# Fitting a minibinder to pyrroline-5-carboxylate reductase

How does a small protein grip a helical surface made largely of alanine, methionine and aromatic side chains, with polar and charged groups scattered among them? It has to cover the greasy parts without stranding a charge away from water. That is the problem posed by this site on pyrroline-5-carboxylate reductase from Enterobacteriaceae.

Target sequence: MEKKIGFIGCGNMGKAILGGLIASGQVQPGQIWVYTPSPDKVAALHDQYGINAAQSAQDVAQVADIVFGAVKPGIMVKVLSDVASSLNKDSLVVSIAAGVTLDQLARALGHDRKIVRAMPNTPSLVNAGMTSVTPNALVTSEETAEILTIFRCFGQAEIISEAMIHPVVGVSGSAPAYVFMFIEAMADAAVLGGMPRAQAYKFAAQAVMGSAKWCWKAQSIRAR

Starting binder, 64 residues: MNFLTNFAYALRKKIEKFEKGKGDRERYLILPMLEDDGEWRRYKFHFTIDDNDNVILDYFERYD

Backbone model:
Amino acid sequence: MEKKIGFIGCGNMGKAILGGLIASGQVQPGQIWVYTPSPDKVAALHDQYGINAAQSAQDVAQVADIVFGAVKPGIMVKVLSDVASSLNKDSLVVSIAAGVTLDQLARALGHDRKIVRAMPNTPSLVNAGMTSVTPNALVTSEETAEILTIFRCFGQAEIISEAMIHPVVGVSGSAPAYVFMFIEAMADAAVLGGMPRAQAYKFAAQAVMGSAKWCWKAQSIRAR
Amino acid sequence: MNFLTNFAYALRKKIEKFEKGKGDRERYLILPMLEDDGEWRRYKFHFTIDDNDNVILDYFERYD
């Protein structure tokens, strides 16, 4: 991929996307610009990954072909509104904010803007994410395939209608909390049976991961 | 008591503790995570319950 990629904000999910892109080799660090309001955070990302540390959100917007809005939902509309006039004419904006609709994003960016609403989940941090991708009508099939390629650097990604995002968040967005409790309960039961706690967590986590991997493999085989 | 009974009881208790938010739409879990140096370190995971009752991870941090 030869496009320039920008991040406005870079919390835990932004870092997962950034790290996954670089680790995949699909994008070189020099193709990535990051801005956060915290200079220490941006400097740390530069030191760790070799990305371009931008001095403002507007600098990211001016340079990037694909701009990730990776700020908290409560400030997403304001942040994007502030950079809308700095964006390149043909640039595409990807929001990863929960609960911010395509309509809200279009009001901030303009109704002639290419917008993708994406909902990654936290296992993206360990390259096992599941991301819903929802492009607006202006995004081409070719651009959608590029966005899917990006999210597939750290997991799976599927095109989902905006109406389906709510149940998707319930399944893949919330499931890590439920699975964490499941794993911990298995470990507790193992400890009651005499297993040291560190080993108990290791065995429980592996059993869950292996079981899920089996379900995925069996479904893939069945589909062929 | 067998493993399945102990597991089911432990899971119920963890769910009950998780659902005891103090009137807020905020939740948390404290979990050990195995780091690359082979050491287990505890992390606090902070969640928000959205308007559709979905559990959304906000951030996580090292918990000492």

All structures and binding effects described here come from computation, not experiment. The binder meets the target with a helix and a three-stranded sheet. Each candidate makes substitutions in the working design, the best so far, and is compared with it.

## The sheet

What happens with alanine in place of the binder's Val55, on strand 3? Result: the candidate ranks about the same, and valine stays. Packing against the target's Ala177 and Tyr178 disappears, but the backbone hydrogen bond to Ser174 survives, and binder Phe60 gains one to target Asn12. Valine's extra bulk seems dispensable.

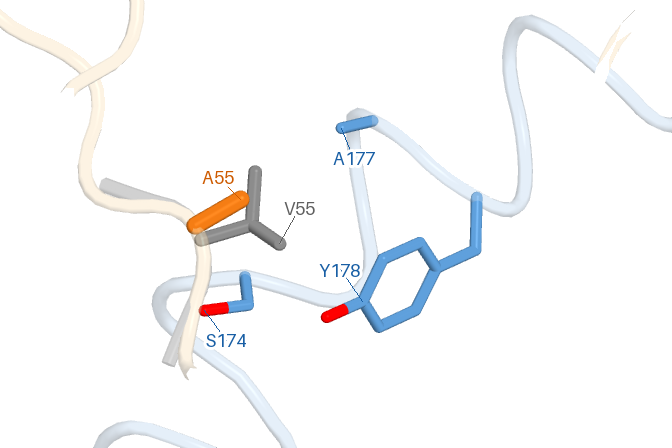
Alanine in place of Val55 near Ser174, Ala177 and Tyr178, with the old side chain gray, the new one orange and target residues blue. Throughout, dashed lines are the polar contacts of just the one model drawn; a bond that most other predictions lack is treated as absent in the text.

What about lysine in place of loop residue Asn52, with glutamine in place of Asn54 and methionine in place of Leu57 on strand 3? Result: this is a better predicted binder and becomes the working design. Lys52 gives up a hydrogen bond to the target's His166, while the longer Gln54 bonds to that histidine, including its backbone, and still touches Val169. Met57, like leucine, rests on target Thr122. Glutamine's reach may help, but no substitution can be credited alone.

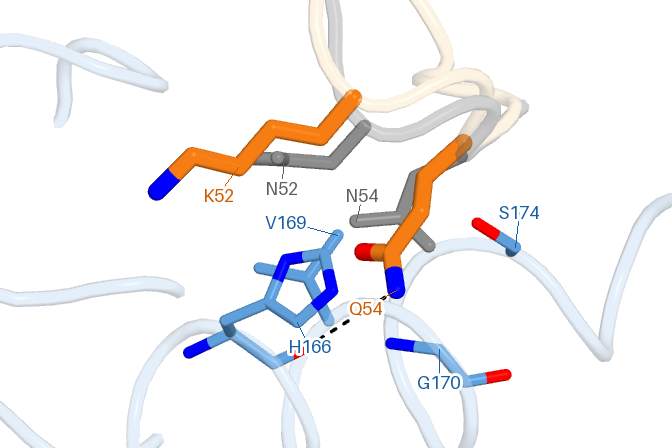
Glutamine in place of Asn54 and lysine in place of Asn52, with target His166, Val169, Gly170 and Ser174.

Can threonine serve in place of Leu29, on strand 1? Result: the modelled interaction gets much weaker. Leucine spans the target's Ala177, Phe180 and Met181, whereas threonine reaches only Phe180. A short, polar side chain probably leaves this hydrophobic patch poorly covered.

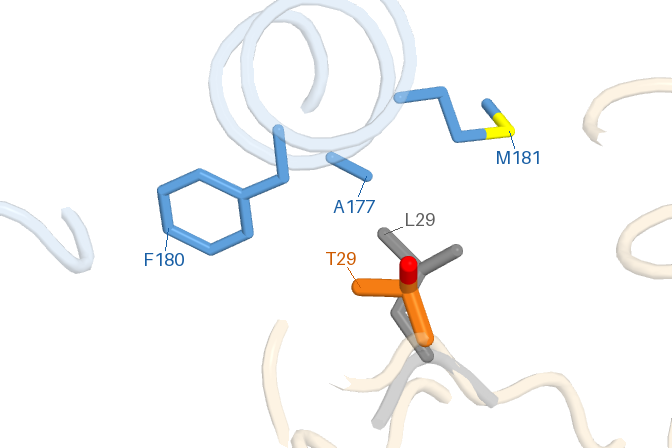
Threonine in place of Leu29, with target Ala177, Phe180 and Met181.

How does histidine fare in place of Asp58, on strand 3? Result: it scores below the working design. Aspartate grazes the target's Lys72, and histidine makes no lasting contact. Losing a negative charge near that lysine may matter, though the evidence is thin.

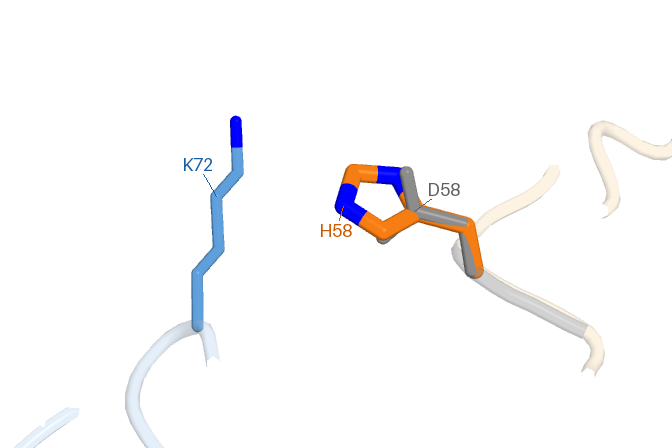
Histidine in place of Asp58, with target Lys72.

## The helix and strand 1

Suppose the helix carries aspartate in place of Ile15? Result: the candidate ranks far worse, and its position on the target becomes uncertain. Isoleucine only brushes the target's Met181, so lost contact explains little. A charge here may disturb the nonpolar surroundings or the binder's own fold.

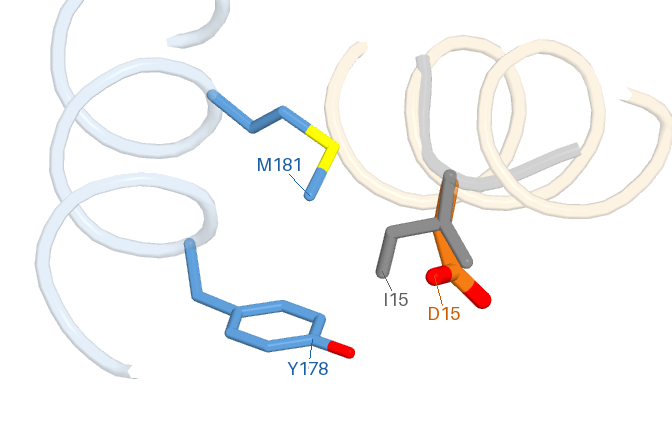
Aspartate in place of Ile15, with target Tyr178 and Met181.

What follows from isoleucine in place of Ala10 on the helix, plus glutamine in place of both Pro32 and Leu34 on strand 1? Result: a poorer predicted binder. Ile10 extends beyond the target's Ala185 to Asp188 and Ala189, but Gln32 loses proline's snug fit against Tyr201. Position 34 stays marginal. Either crowding at the helix or looser strand packing could be responsible.

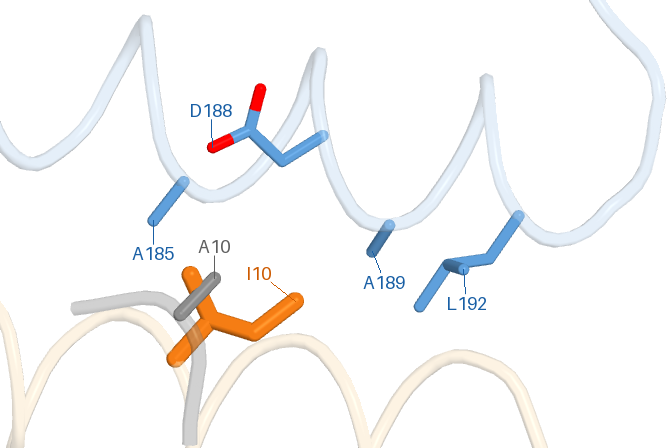
Isoleucine in place of Ala10, with target Ala185, Asp188, Ala189 and Leu192.

## Strand 3

What does serine do in place of Val55? Result: the candidate ranks worse. Serine keeps the backbone bond to the target's Ser174 and trades packing on Tyr178 for a hydrogen bond, while binder Leu29 and Gln54 lose touch with target Phe180 and Val169, respectively. Since alanine is tolerated, polarity seems a likelier problem than size.

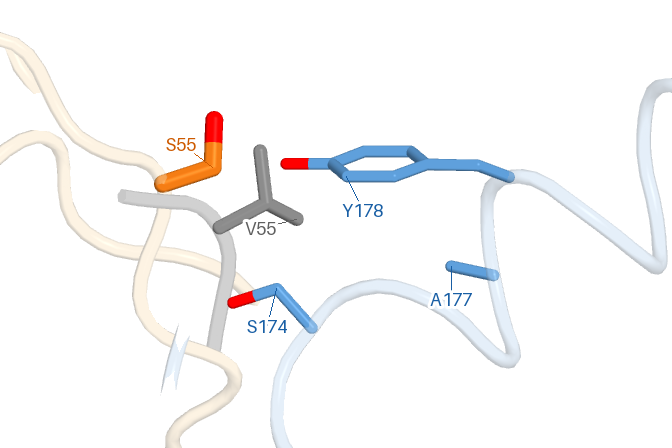
Serine in place of Val55, with target Ser174, Ala177 and Tyr178.

And alanine in place of Phe60, farther along the strand? Result: the modelled interaction weakens. Phenylalanine lies against the target's Asn12 and Leu125, with a backbone hydrogen bond to Asn12. Alanine retains only a glancing touch on Asn12, suggesting that a methyl group is too small to seat this end.

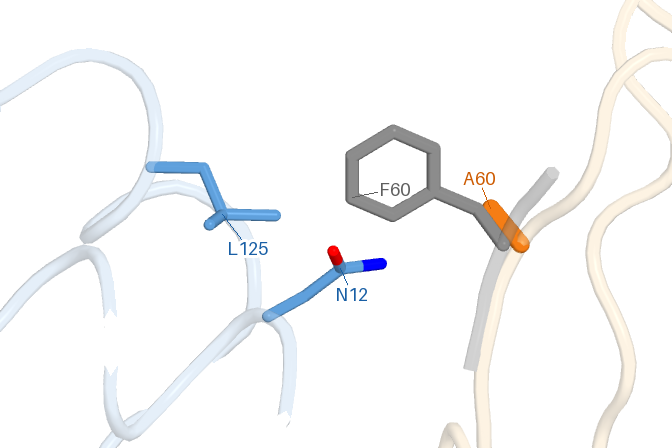
Alanine in place of Phe60, with target Asn12 and Leu125.

## The helical face and the sheet's edge

How does the helix respond to glycine in place of Ala10 and arginine in place of both Lys14 and Ile15? Result: this candidate scores far below the working design. Arg14 preserves the salt bridge to the target's Asp188, and Arg15 reaches Tyr178, but Gly10 scarcely meets Ala185. Binder Trp40 also leaves target Ala198 and Tyr201. Glycine's flexibility and a charge at position 15 are both plausible, unseparated causes.

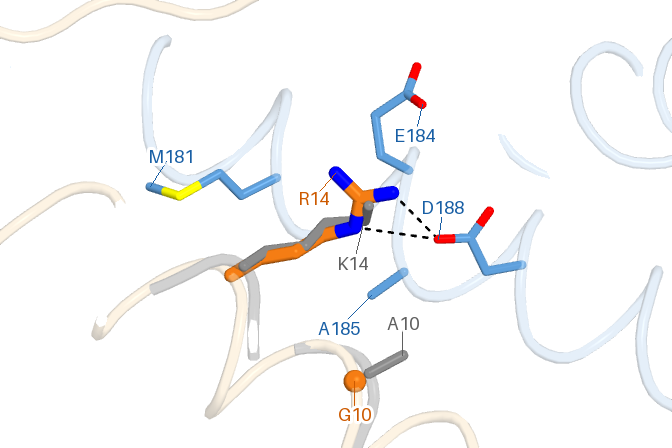
Arginine in place of Lys14 and glycine in place of Ala10, with target Met181, Glu184, Ala185 and Asp188.

What comes of valine in place of Phe18, also on the helix? Result: a much poorer predicted binder, with no reliable placement. The ring normally rests against the target's Met181. Valine is hydrophobic too, but probably too short, and its branching suits helices less well.

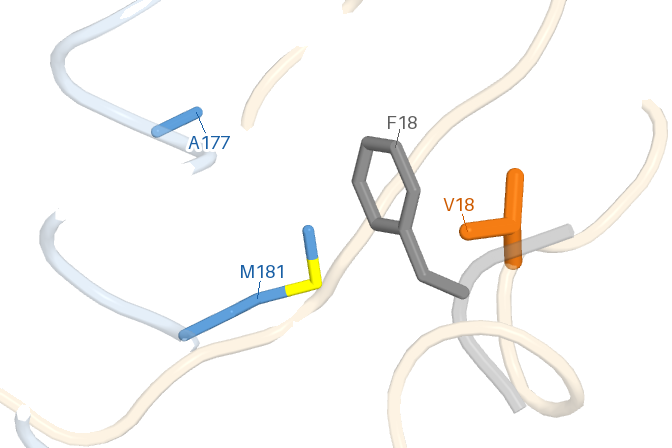
Valine in place of Phe18, with target Ala177 and Met181.

On strand 3, what about phenylalanine in place of Gln54, histidine in place of Met57 and serine in place of Tyr59? Result: the combination ranks worse. Phe54 touches the target's His166 and Gly170 but cannot reproduce glutamine's hydrogen bonds. His57 still meets target Thr122, and position 59 still skims Asn12. The missing bonds are a possible cause, though all three substitutions remain suspects.

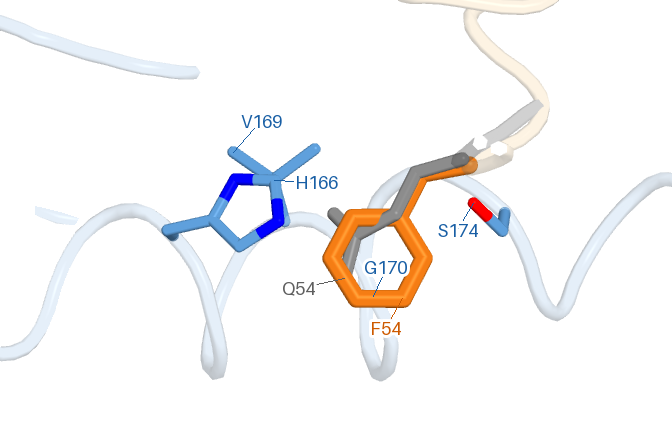
Phenylalanine in place of Gln54, with target His166, Val169, Gly170 and Ser174.

What does one added hydroxyl do, with tyrosine in place of Phe7 on the helix? Result: the modelled interaction gets far weaker. The ring keeps the target's Phe182, Ala185 and Met186 and adds Ala189, yet binder Asn6 and Ala10 lose their packing. The hydroxyl may fit badly among these nonpolar groups and nudge the helix aside.

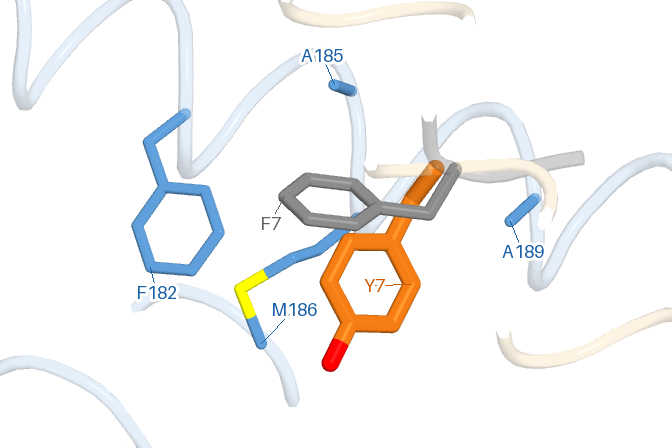
Tyrosine in place of Phe7, with target Phe182, Ala185, Met186 and Ala189.

How does leucine compare in place of Phe60? Result: it scores above the working design and is carried forward. Like alanine, it loses the target's Leu125, but it keeps both the packing and the backbone bond at Asn12. Holding Asn12 therefore seems more important than reaching Leu125, although the gain over phenylalanine has no clear explanation.

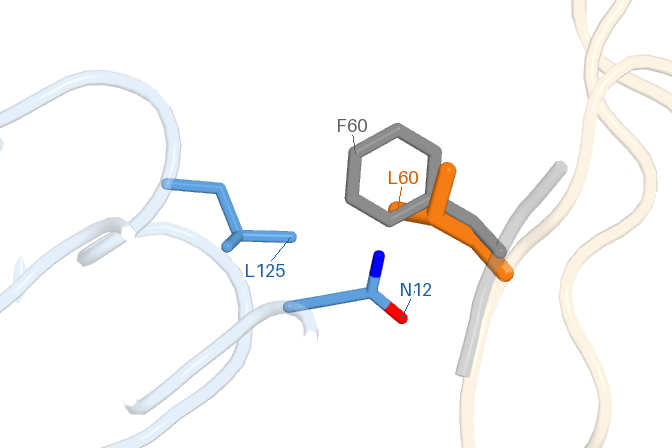
Leucine in place of Phe60, with target Asn12 and Leu125.

Next door, what about leucine in place of Tyr59? Result: the candidate ranks much worse. Tyrosine just grazes the target's Asn12 and Lys72, and leucine only Asn12. Binder Leu31 loses target Glu184 while the helix gains contacts, changes that do not readily explain so large a drop.

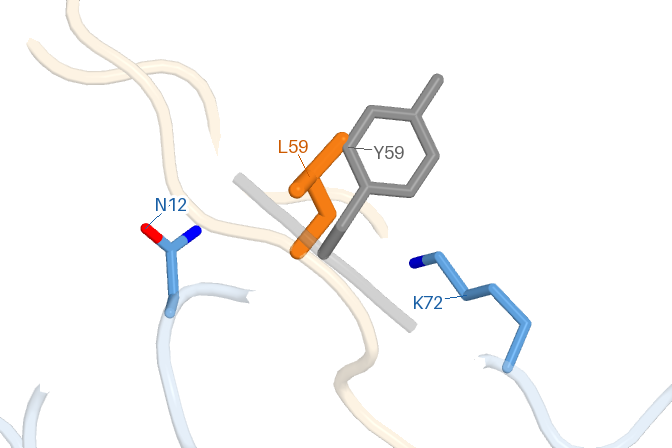
Leucine in place of Tyr59, with target Asn12 and Lys72.

## The helix and its surroundings

Can leucine stand in place of Phe3, where the helix begins? Result: it makes a far poorer predicted binder. Phenylalanine covers the target's Ala189 and Ala190, but leucine reaches only Ala189, which binder Asn6 no longer touches. These small alanines seem to call for a broad ring.

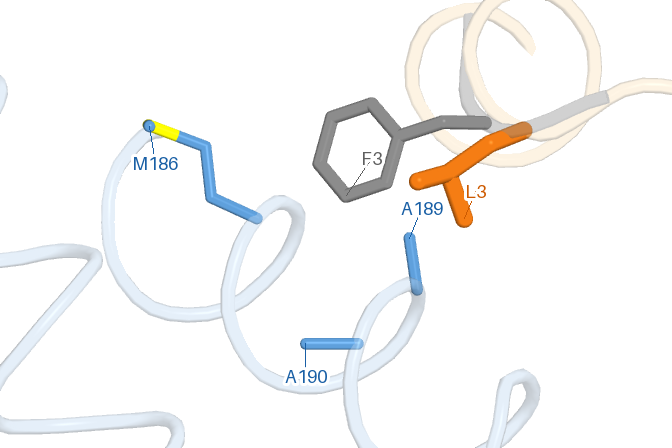
Leucine in place of Phe3, with target Met186, Ala189 and Ala190.

What of alanine in place of Phe3, arginine in place of Asn6 and alanine in place of Pro32? Result: the candidate scores far below the working design and cannot be placed with confidence. The original residues pack against the target's Ala189, Ala190, Leu192 and Tyr201. Losing the ring fits the leucine outcome, but the other substitutions may contribute.

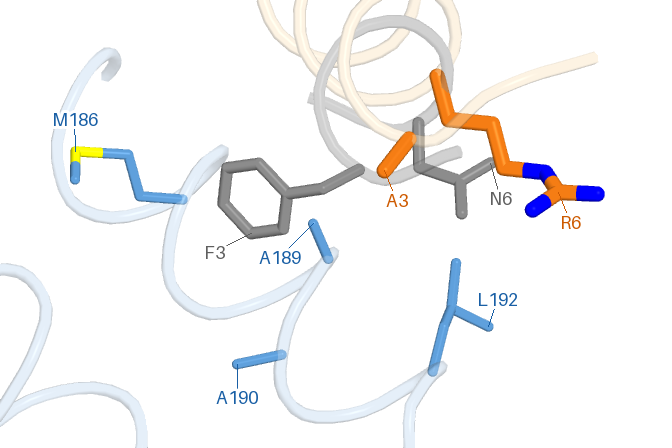
Alanine in place of Phe3 and arginine in place of Asn6, with target Met186, Ala189, Ala190 and Leu192.

What happens mid-helix with arginine in place of Leu11? Result: the candidate ranks far worse, with no dependable bound arrangement. Leucine sits among the target's Met181, Phe182 and Ala185, where a large charged group would probably be costly to bury.

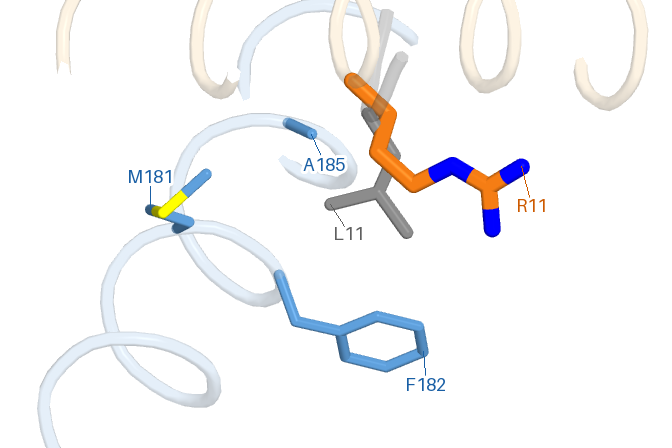
Arginine in place of Leu11, with target Met181, Phe182 and Ala185.

And aspartate in place of Lys22, in the loop after the helix? Result: the modelled interaction gets stronger, and the substitution is kept. Neither residue touches the target consistently, so contacts offer no explanation. The charge reversal might act through the loop's shape or longer-range electrostatics.

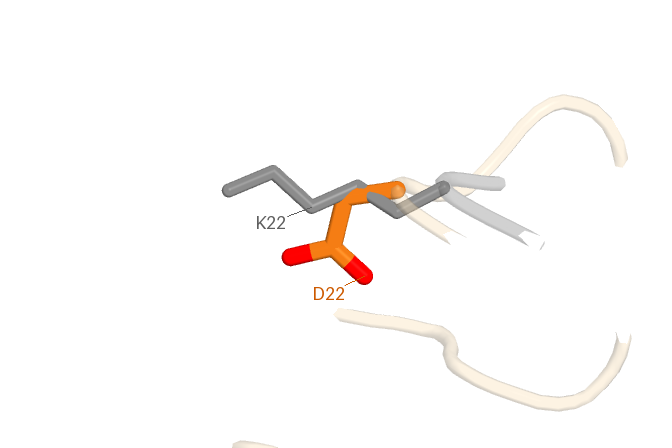
Aspartate in place of Lys22, with no target residue close enough to be drawn.

## What this target wants

The best design overall carries Asp22, Lys52, Gln54, Met57 and Leu60. It ranks far better than the start, and its interface is predicted with confidence.

Final binder: MNFLTNFAYALRKKIEKFEKGDGDRERYLILPMLEDDGEWRRYKFHFTIDDKDQVIMDYLERYD

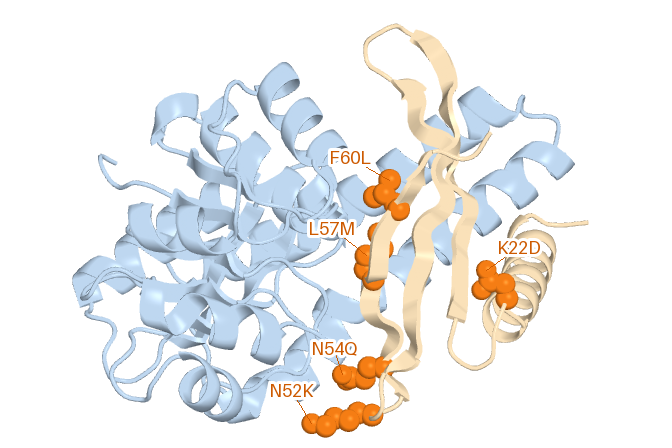
The final complex, with the target pale blue, the binder pale orange and side chains that differ from the start as orange spheres.

The predictions favor a hydrophobic core of binder Phe3, Phe7, Leu11, Phe18 and Leu29, covering the target from Ala177 to Ala190. Keep the phenylalanine rings and the leucines' nonpolar reach, with isoleucine alongside at position 15. Binder Lys14 pairs with target Asp188, though its contribution is never tested alone.

Along strand 3, the models favor a small nonpolar residue at position 55 and leucine at 60, with backbone bonds to target Ser174 and Asn12. Gln54 hydrogen bonds to target His166 and is favored as a set with Lys52 and Met57. Asp22, Asp58 and Tyr59 are preferred despite little or no direct contact.

The predictions argue against adding charges or hydroxyls to the hydrophobic face and against shrinking its large side chains, even when the change brings new contacts.